Designing a minibinder for the proteic killer suppression protein

This site on the proteic killer suppression protein is crowded with lysines and arginines, with a few acidic and hydrophobic side chains among them. Charged groups are comfortable in water, so a binder has to compensate for any water it displaces.

The target sequence is: MEIHFRDEYLEELAENKKFTGKPKFPEEVVIAYKKRIFQVKGAKGTQDLRQIKSLHFEKLKEKKFKDKYSIRLNKAYRLIFEIGKDDRLEIMIIEEINNHYA

The starting minibinder, 87 residues long, is: DELRRRYGLSPEILERLERLRRYLRERGIRVSLDRERRKRRRVGSEEDFLEAFEAFLRSGKYSGNPEFLVEDFKDYLVDELGIDVYQ

Computed backbone of the complex, before any changes:
Amino acid sequence: MEIHFRDEYLEELAENKKFTGKPKFPEEVVIAYKKRIFQVKGAKGTQDLRQIKSLHFEKLKEKKFKDKYSIRLNKAYRLIFEIGKDDRLEIMIIEEINNHYA
Amino acid sequence: DELRRRYGLSPEILERLERLRRYLRERGIRVSLDRERRKRRRVGSEEDFLEAFEAFLRSGKYSGNPEFLVEDFKDYLVDELGIDVYQ
Repeated sequence: MEIHFRDEYLEELAENKKFTGKPKFPEEVVIAYKKRIFQVKGAKGTQDLRQIKSLHFEKLKEKKFKDKYSIRLNKAYRLIFEIGKDDRLEIMIIEEINNHYA
Repeated sequence: DELRRRYGLSPEILERLERLRRYLRERGIRVSLDRERRKRRRVGSEEDFLEAFEAFLRSGKYSGNPEFLVEDFKDYLVDELGIDVYQ
């Protein structure tokens, strides 16, 4: 799948750049995020992602997340995104990493 | 230590694996290839954890990127063994 980013910090993390500023997330969350980006890039579409139990691909129910989805990074953190289409191809639009317990 | 010698794992990766093992133990999540042992929800042995990790390495589910080794293992536990490590 093609990936677009709405957050510059998350784009820099995904491109495997060494972040030299103050970290926003624990190291294990950053590693999980990078792996999820790797998995999404290799997927043909959201149907592939829905079949993977560990991703916990789900549509968010909260009103502030209308038309948004999540996949799990660890017990506390989720990756929040939208799904767009360009012609016949699905595009993941990365929104934020959200701390479910914070 | 056996994982370091057998598989050349860095100290950093070994520490992440130990944190995962400790986390699962604290949550009462038994990691075992034996489905019946998992159902008992007793404290899992280090031996059971190592057997699951070695099964993961033999499974072909490791991406080959050392940075993702522990995350690949966690996903293997969920996807292939049905052990919910994210609860």

All structures and binding effects here are computed, not measured. Each trial edits the binder and is compared with the reference, the best design so far.

Trial 1 is S63T, at a loop serine with no steady target contact. True or false: does it strengthen predicted binding?

Result: False; predicted binding is essentially unchanged, and the reference stays. Thr63 rests against target Phe38, apparently adding little.

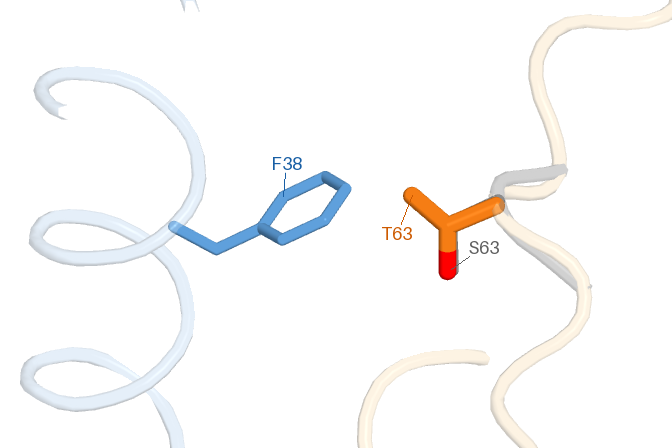
S63T beside target Phe38, with the old side chain gray, the new one orange and the target blue. Throughout, dashed lines are the polar contacts of just the one model drawn; the text goes by what most predictions agree on, which may be fewer bonds.

Trial 2 is D79Y. In binder helix 5, Asp79 hydrogen-bonds to target Ser54 and the backbone of Lys53 and Ser54. Does the variant retain, exceed or fall short of the reference's predicted binding?

Result: It falls far short, with no reliably modelled pose. Tyrosine probably cannot reproduce the hydrogen bonds of a compact carboxylate.

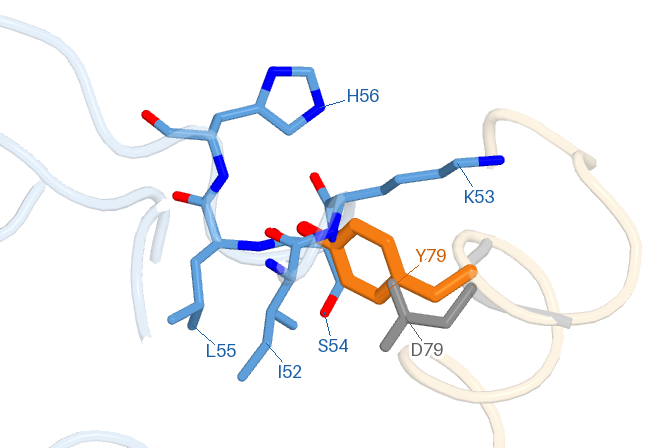
D79Y laid onto the earlier pose, with target Ile52 through His56.

Trial 3 is E54D+S63T, in helix 4 and the loop, where neither original residue steadily touches the target. What does the pair do to predicted affinity?

Result: It raises it, and both edits enter the reference. Thr63 meets target Phe38 and binder Asp79 settles against target Ser54, while binder Arg16 loses its salt bridge to target Glu27. Since S63T alone was neutral, Asp54 or the combination seems responsible, although Asp54 makes no steady contact.

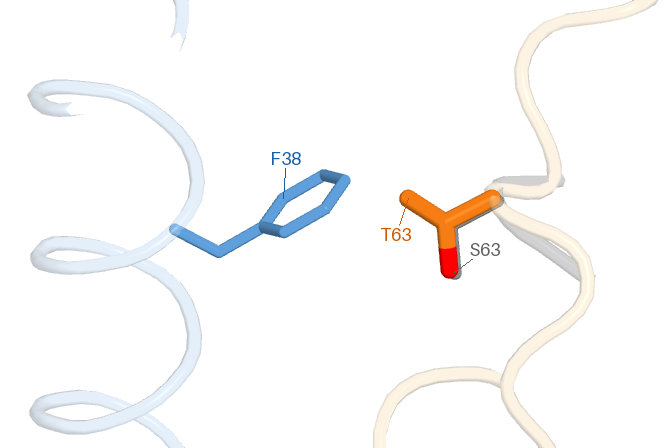
S63T with target Phe38.

Trial 4 is E12R+T63E+Y76F. Glu12, in helix 2, lies near the like-charged target Glu27, Thr63 touches target Phe38, and Tyr76 has no steady contact. True or false: do these edits improve modelled binding?

Result: False; modelled binding gets weaker. Arg12 gains a salt bridge to target Glu27 and Glu63 still touches Phe38, so the contacts do not explain the loss.

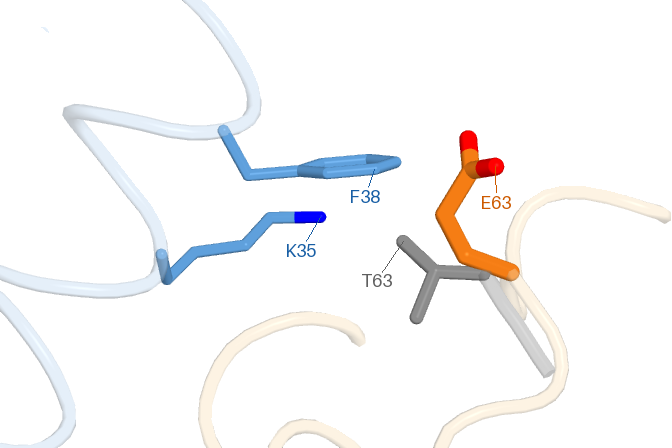
T63E with target Lys35 and Phe38.

Trial 5 is R27K+E67R+E71R. Binder Arg27 sits near target Lys75. In helix 5, Glu67 touches target Ile31 and salt-bridges Lys34, while Glu71 touches target Ala32. Does predicted binding match, beat or trail the reference?

Result: It trails far behind, without a dependable predicted pose. Turning two acids into arginines beside a basic target helix probably creates repulsion.

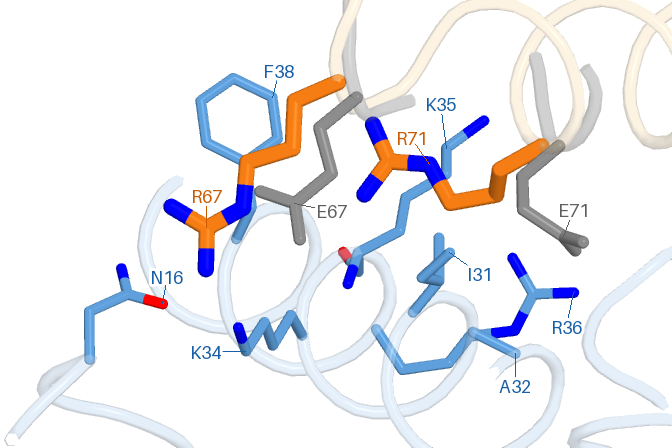
E67R+E71R laid onto the earlier pose, near target Ile31, Ala32, Lys34 and Lys35.

Trial 6 is L3F, at a helix 1 leucine with no steady target contact. What happens to computed affinity?

Result: It rises, and Phe3 is carried forward. Phe3 makes no steady contact either, so the interface offers no explanation; an effect on the binder's own fold is possible.

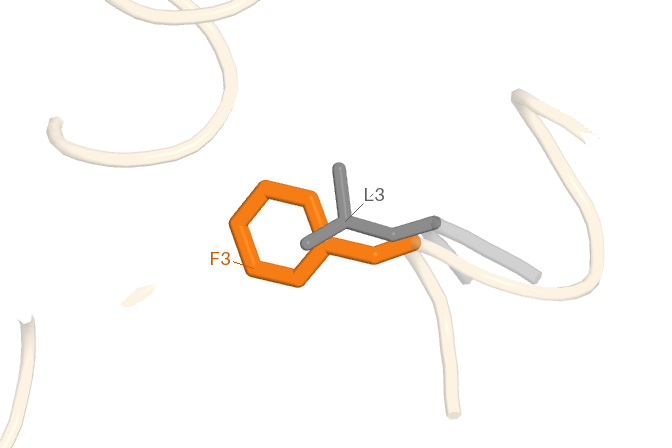
L3F, with no target residue close enough to draw.

Trial 7 is E12H+E67K, replacing the acid near target Glu27 and the acid contacting target Ile31 and Lys34. True or false: is binding predicted to strengthen?

Result: False; it is predicted to weaken. His12 hydrogen-bonds to target Glu27 and binder Glu71 reaches target Ile31, but Lys67 only grazes Ile31 and has no bridge to Lys34. That charge reversal is the likely cost.

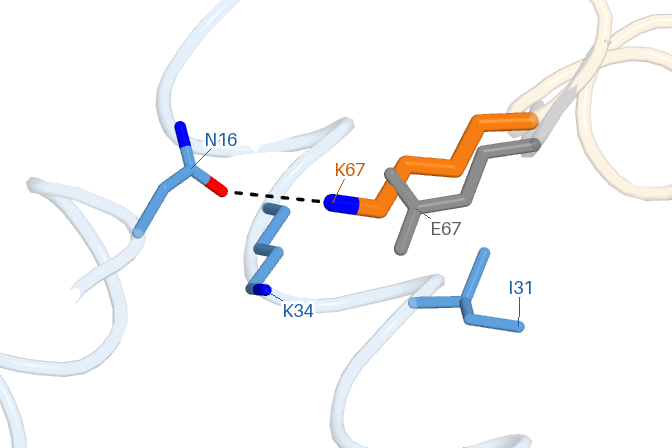
E67K with target Asn16, Ile31 and Lys34.

Trial 8 is E67Q+K74A+Y86D. Glu67 pairs with target Lys34, Lys74 has no steady contact, and Tyr86, in the binder's tail, lies against target Arg72 and Asn74. Is the reference's predicted binding retained, exceeded or missed?

Result: The prediction misses it by a wide margin. Asp86 keeps a backbone hydrogen bond to target Arg72 but loses the ring's packing, and Gln67 merely brushes target Ile31 and Lys34. Either loss could matter, despite binder Glu71 picking up Ile31.

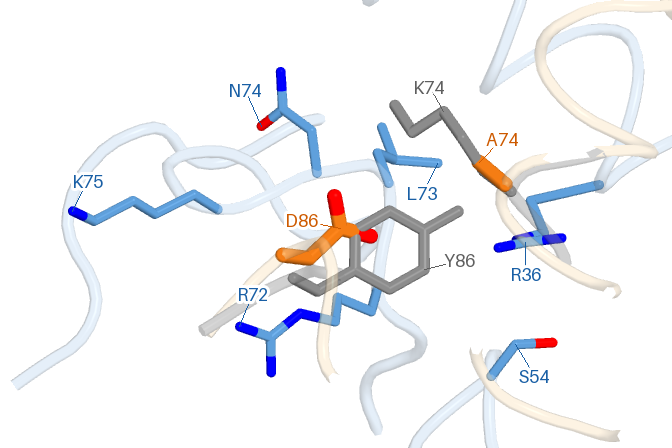
K74A+Y86D near target Arg72, Asn74 and Lys75.

Trial 9 is D72G, at a helix 5 aspartate that salt-bridges target Lys35. What does it do to expected affinity?

Result: Expected affinity drops sharply, and the binder's placement becomes uncertain. Glycine removes the charge partner and may also loosen the helix.

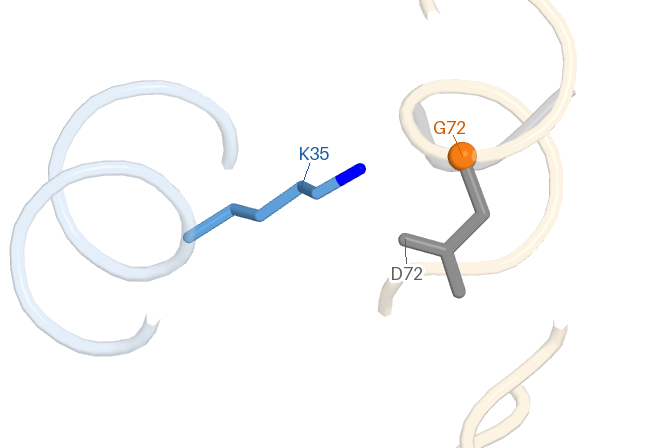
D72G laid onto the earlier pose, with target Lys35.

Trial 10 is T63K+V78S+D79F. Thr63 touches target Phe38, while Val78 and Asp79 both engage target Lys53 and Ser54. True or false: does computed binding improve?

Result: False; computed binding is far weaker, with no trustworthy pose. Phenylalanine cannot make the side-chain hydrogen bonds of Asp79, a plausible cause, though the other edits may contribute.

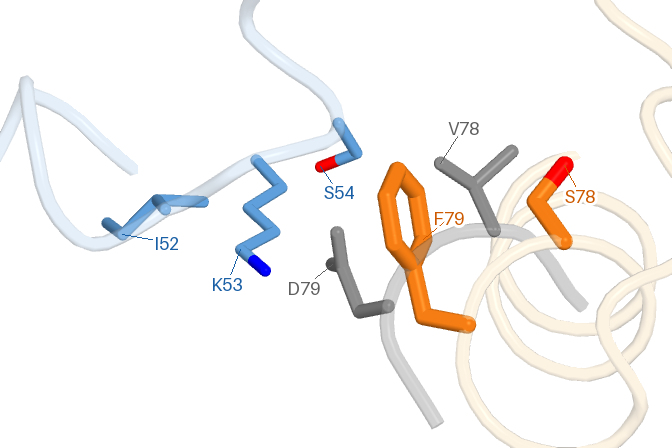
V78S+D79F with target Ile52, Lys53 and Ser54.

Trial 11 is E12N+F68K+D75S. Glu12 is near target Glu27. In helix 5, Phe68 nestles against target Lys34, Lys35 and Phe38, and Asp75 salt-bridges target Lys35 and Arg36. Does modelled binding equal, surpass or fall below the reference?

Result: It falls far below, and the modelled pose is unreliable. Losing a ring and an acid while adding a lysine among target lysines probably hurts both packing and charge pairing.

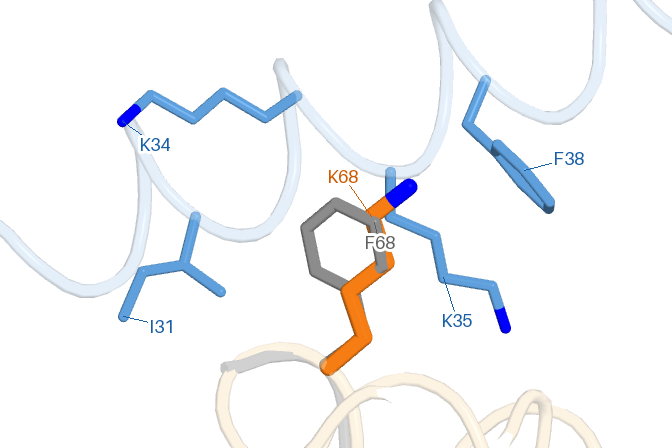
F68K laid onto the earlier pose, with target Ile31, Lys34, Lys35 and Phe38.

Trial 12 is E71F+D75Q. Glu71 touches target Ala32, and Asp75 touches target Ser54 besides forming its salt bridges. How does predicted affinity respond?

Result: It drops steeply, with no clear predicted pose. Glutamine cannot form those bridges, and phenylalanine may crowd Ala32; the two effects are not separated here.

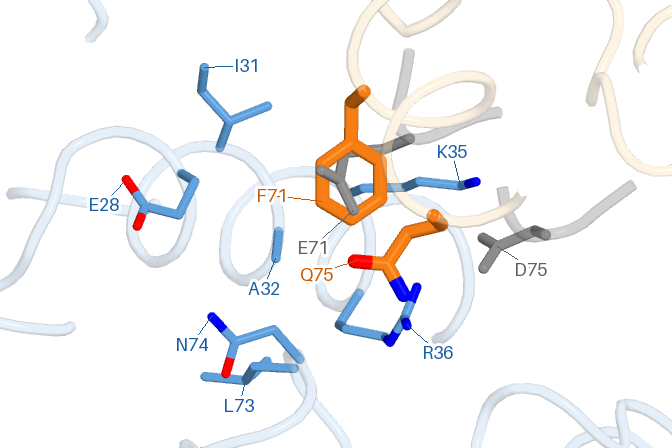
E71F+D75Q near target Ala32, Lys35 and Arg36.

Trial 13 is D79K, at the aspartate hydrogen-bonded to target Lys53 and Ser54. True or false: is tighter binding expected?

Result: False; much weaker binding is expected, and the complex cannot be modelled with confidence. Lysine's side chain cannot accept hydrogen bonds and may be repelled by target Lys53.

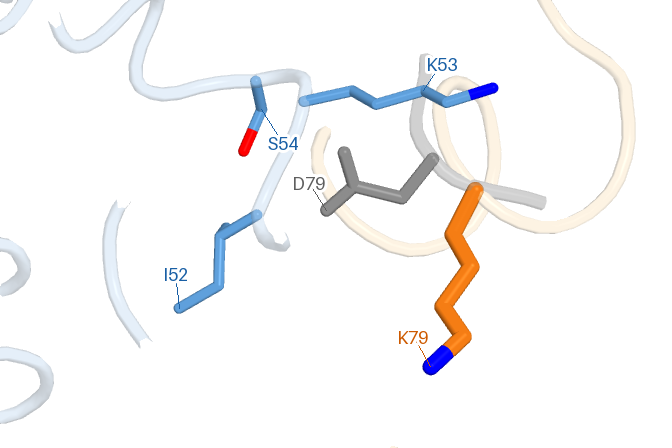
D79K with target Ile52, Lys53 and Ser54.

Trial 14 is L14A+E47A+V78E. Leu14 and Glu47, in helices 2 and 4, lack steady contacts, while Val78 leans on target Lys53 and Ser54. Does the variant retain, exceed or fall short of the reference's computed binding?

Result: The prediction exceeds it, and all three edits are kept. Glu78 preserves valine's contacts, hydrogen-bonds to target His56 and salt-bridges target Arg72. Binder Asp84 also pairs with Arg72, while binder Tyr86 loses its backbone bond to Arg72 and gains contact with target Lys75. This polar network may help, but no edit is isolated.

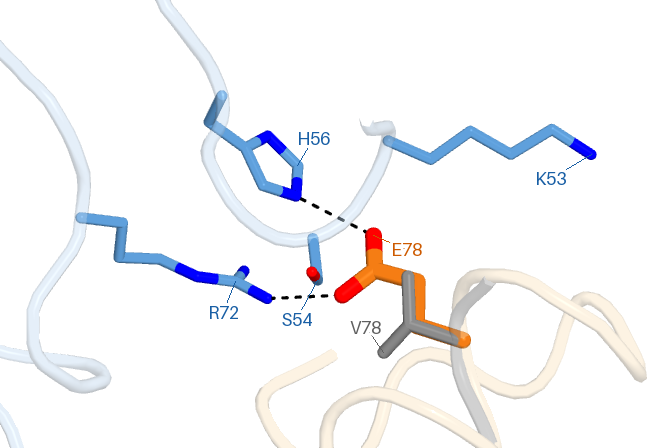
V78E with target Lys53, Ser54, His56 and Arg72.

Trial 15 is Y62P, at a loop tyrosine without a steady target contact. What does it do to modelled affinity?

Result: It leaves modelled affinity about the same, and the reference stands. Pro62 has no steady contact either, and the loop apparently tolerates its rigidity.

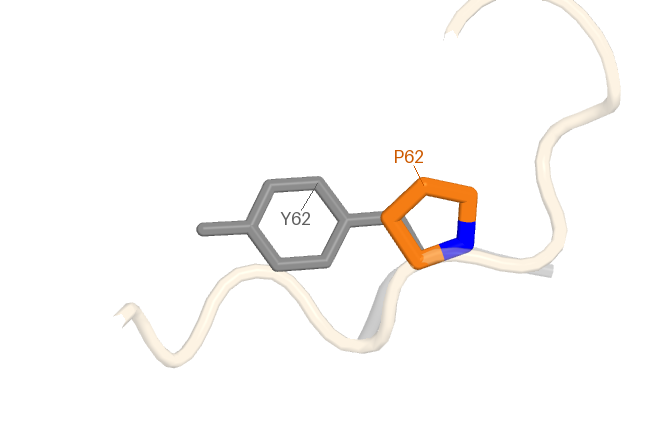
Y62P, with no target residue near enough to show.

Trial 16 is E78Q, at the glutamate contacting target Lys53, Ser54, His56 and Arg72. True or false: does predicted binding strengthen?

Result: False; predicted binding hardly changes, and Glu78 stays. Gln78 touches only target Ser54, and binder Asp84 loses its bridge to target Arg72. Those salt bridges therefore seem dispensable, which cautions against crediting them for the gain in trial 14.

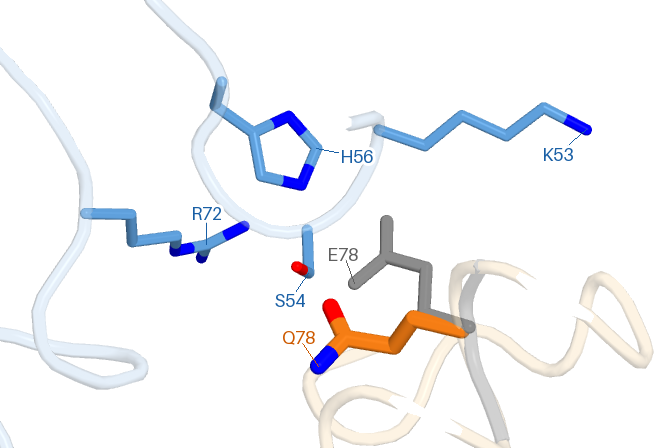
E78Q with target Lys53, Ser54, His56 and Arg72.

Trial 17 is F68E+E78Q+D79S. Phe68 lies against target Lys34, Lys35 and Phe38, while Glu78 and Asp79 both meet target Lys53 and Ser54. Does expected binding match, beat or trail the reference?

Result: It is expected to trail badly, with no convincing pose. Because E78Q alone was tolerated, suspicion falls on losing the Phe68 ring, the Asp79 carboxylate or both.

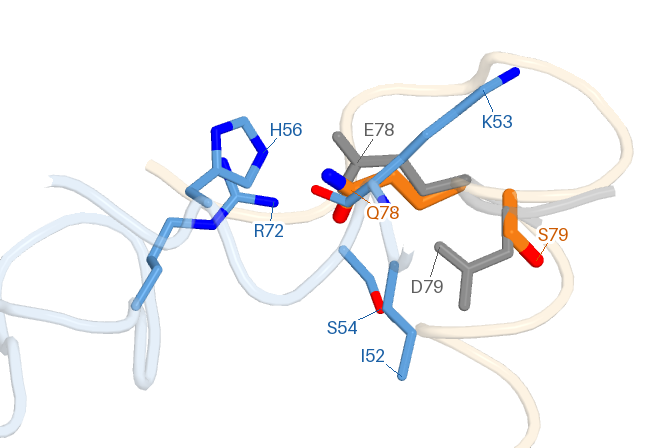
E78Q+D79S laid onto the earlier pose, near target Lys53, Ser54, His56 and Arg72.

Trial 18 is T63D+E71W+E78L. Thr63 touches target Phe38, Glu71 touches target Ala32, and Glu78 reaches target His56 and Arg72. What becomes of computed affinity?

Result: Computed affinity is greatly reduced, and the pose is doubtful. Tryptophan may be too bulky beside Ala32, though any of the edits could contribute.

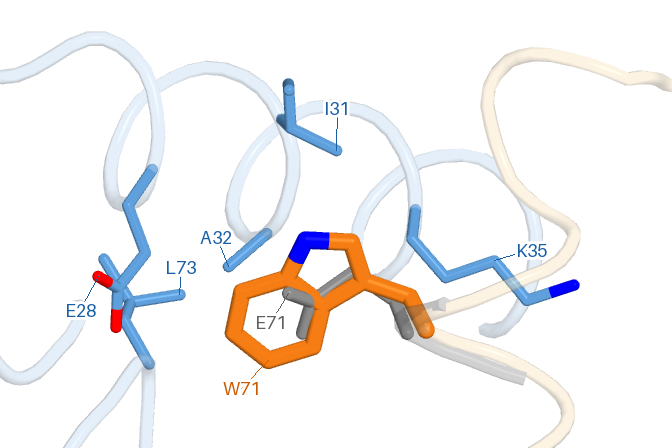
E71W near target Ile31, Ala32 and Lys35.

Trial 19 is D75Y, at the aspartate bridging target Lys35 and Arg36. True or false: does modelled binding improve?

Result: False; modelled binding gets far weaker, with no secure placement. As with serine and glutamine here, the missing charge is a likely cause, and the ring may add crowding.

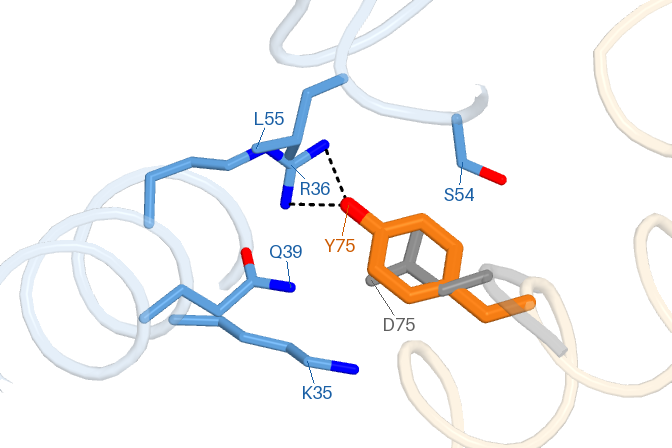
D75Y near target Lys35, Arg36 and Ser54.

The best design overall carries L3F+L14A+E47A+E54D+S63T+V78E. It is predicted to bind far better than the start, with a confidently modelled interface in which binder Arg16 again pairs with target Glu27.

Its sequence is: DEFRRRYGLSPEIAERLERLRRYLRERGIRVSLDRERRKRRRVGSEADFLEAFDAFLRSGKYTGNPEFLVEDFKDYLEDELGIDVYQ

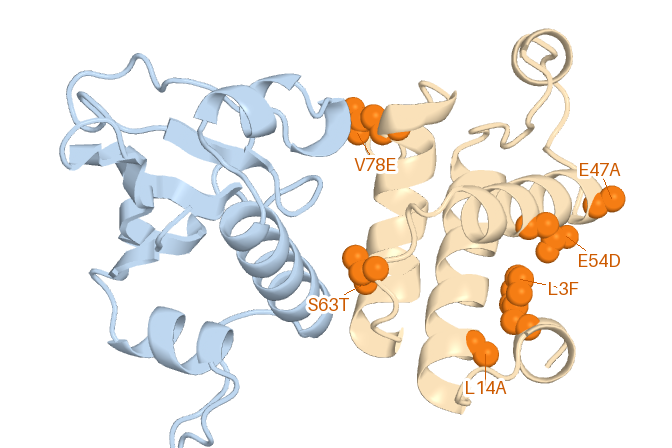
The final complex, with the target pale blue, the binder pale orange and side chains that differ from the start as orange spheres.

For this target, the predictions favor an acidic face on binder helix 5: Asp72 against target Lys35, Asp75 against target Lys35 and Arg36, and Asp79 hydrogen-bonded to target Lys53 and Ser54. Single edits support each of these aspartates. Combined edits suggest, less directly, keeping binder Glu67 beside target Lys34, Glu71 beside target Ala32, and aromatic rings at binder positions 68 and 86 to lie against target Phe38 and Arg72 respectively.

Binder position 78 accepts glutamate or glutamine, and phenylalanine is favored at position 3 despite making no steady contact. The predictions argue against adding positive charge to the binding face of helix 5, putting bulky rings at positions 71, 75 or 79, and giving up any of the three aspartates.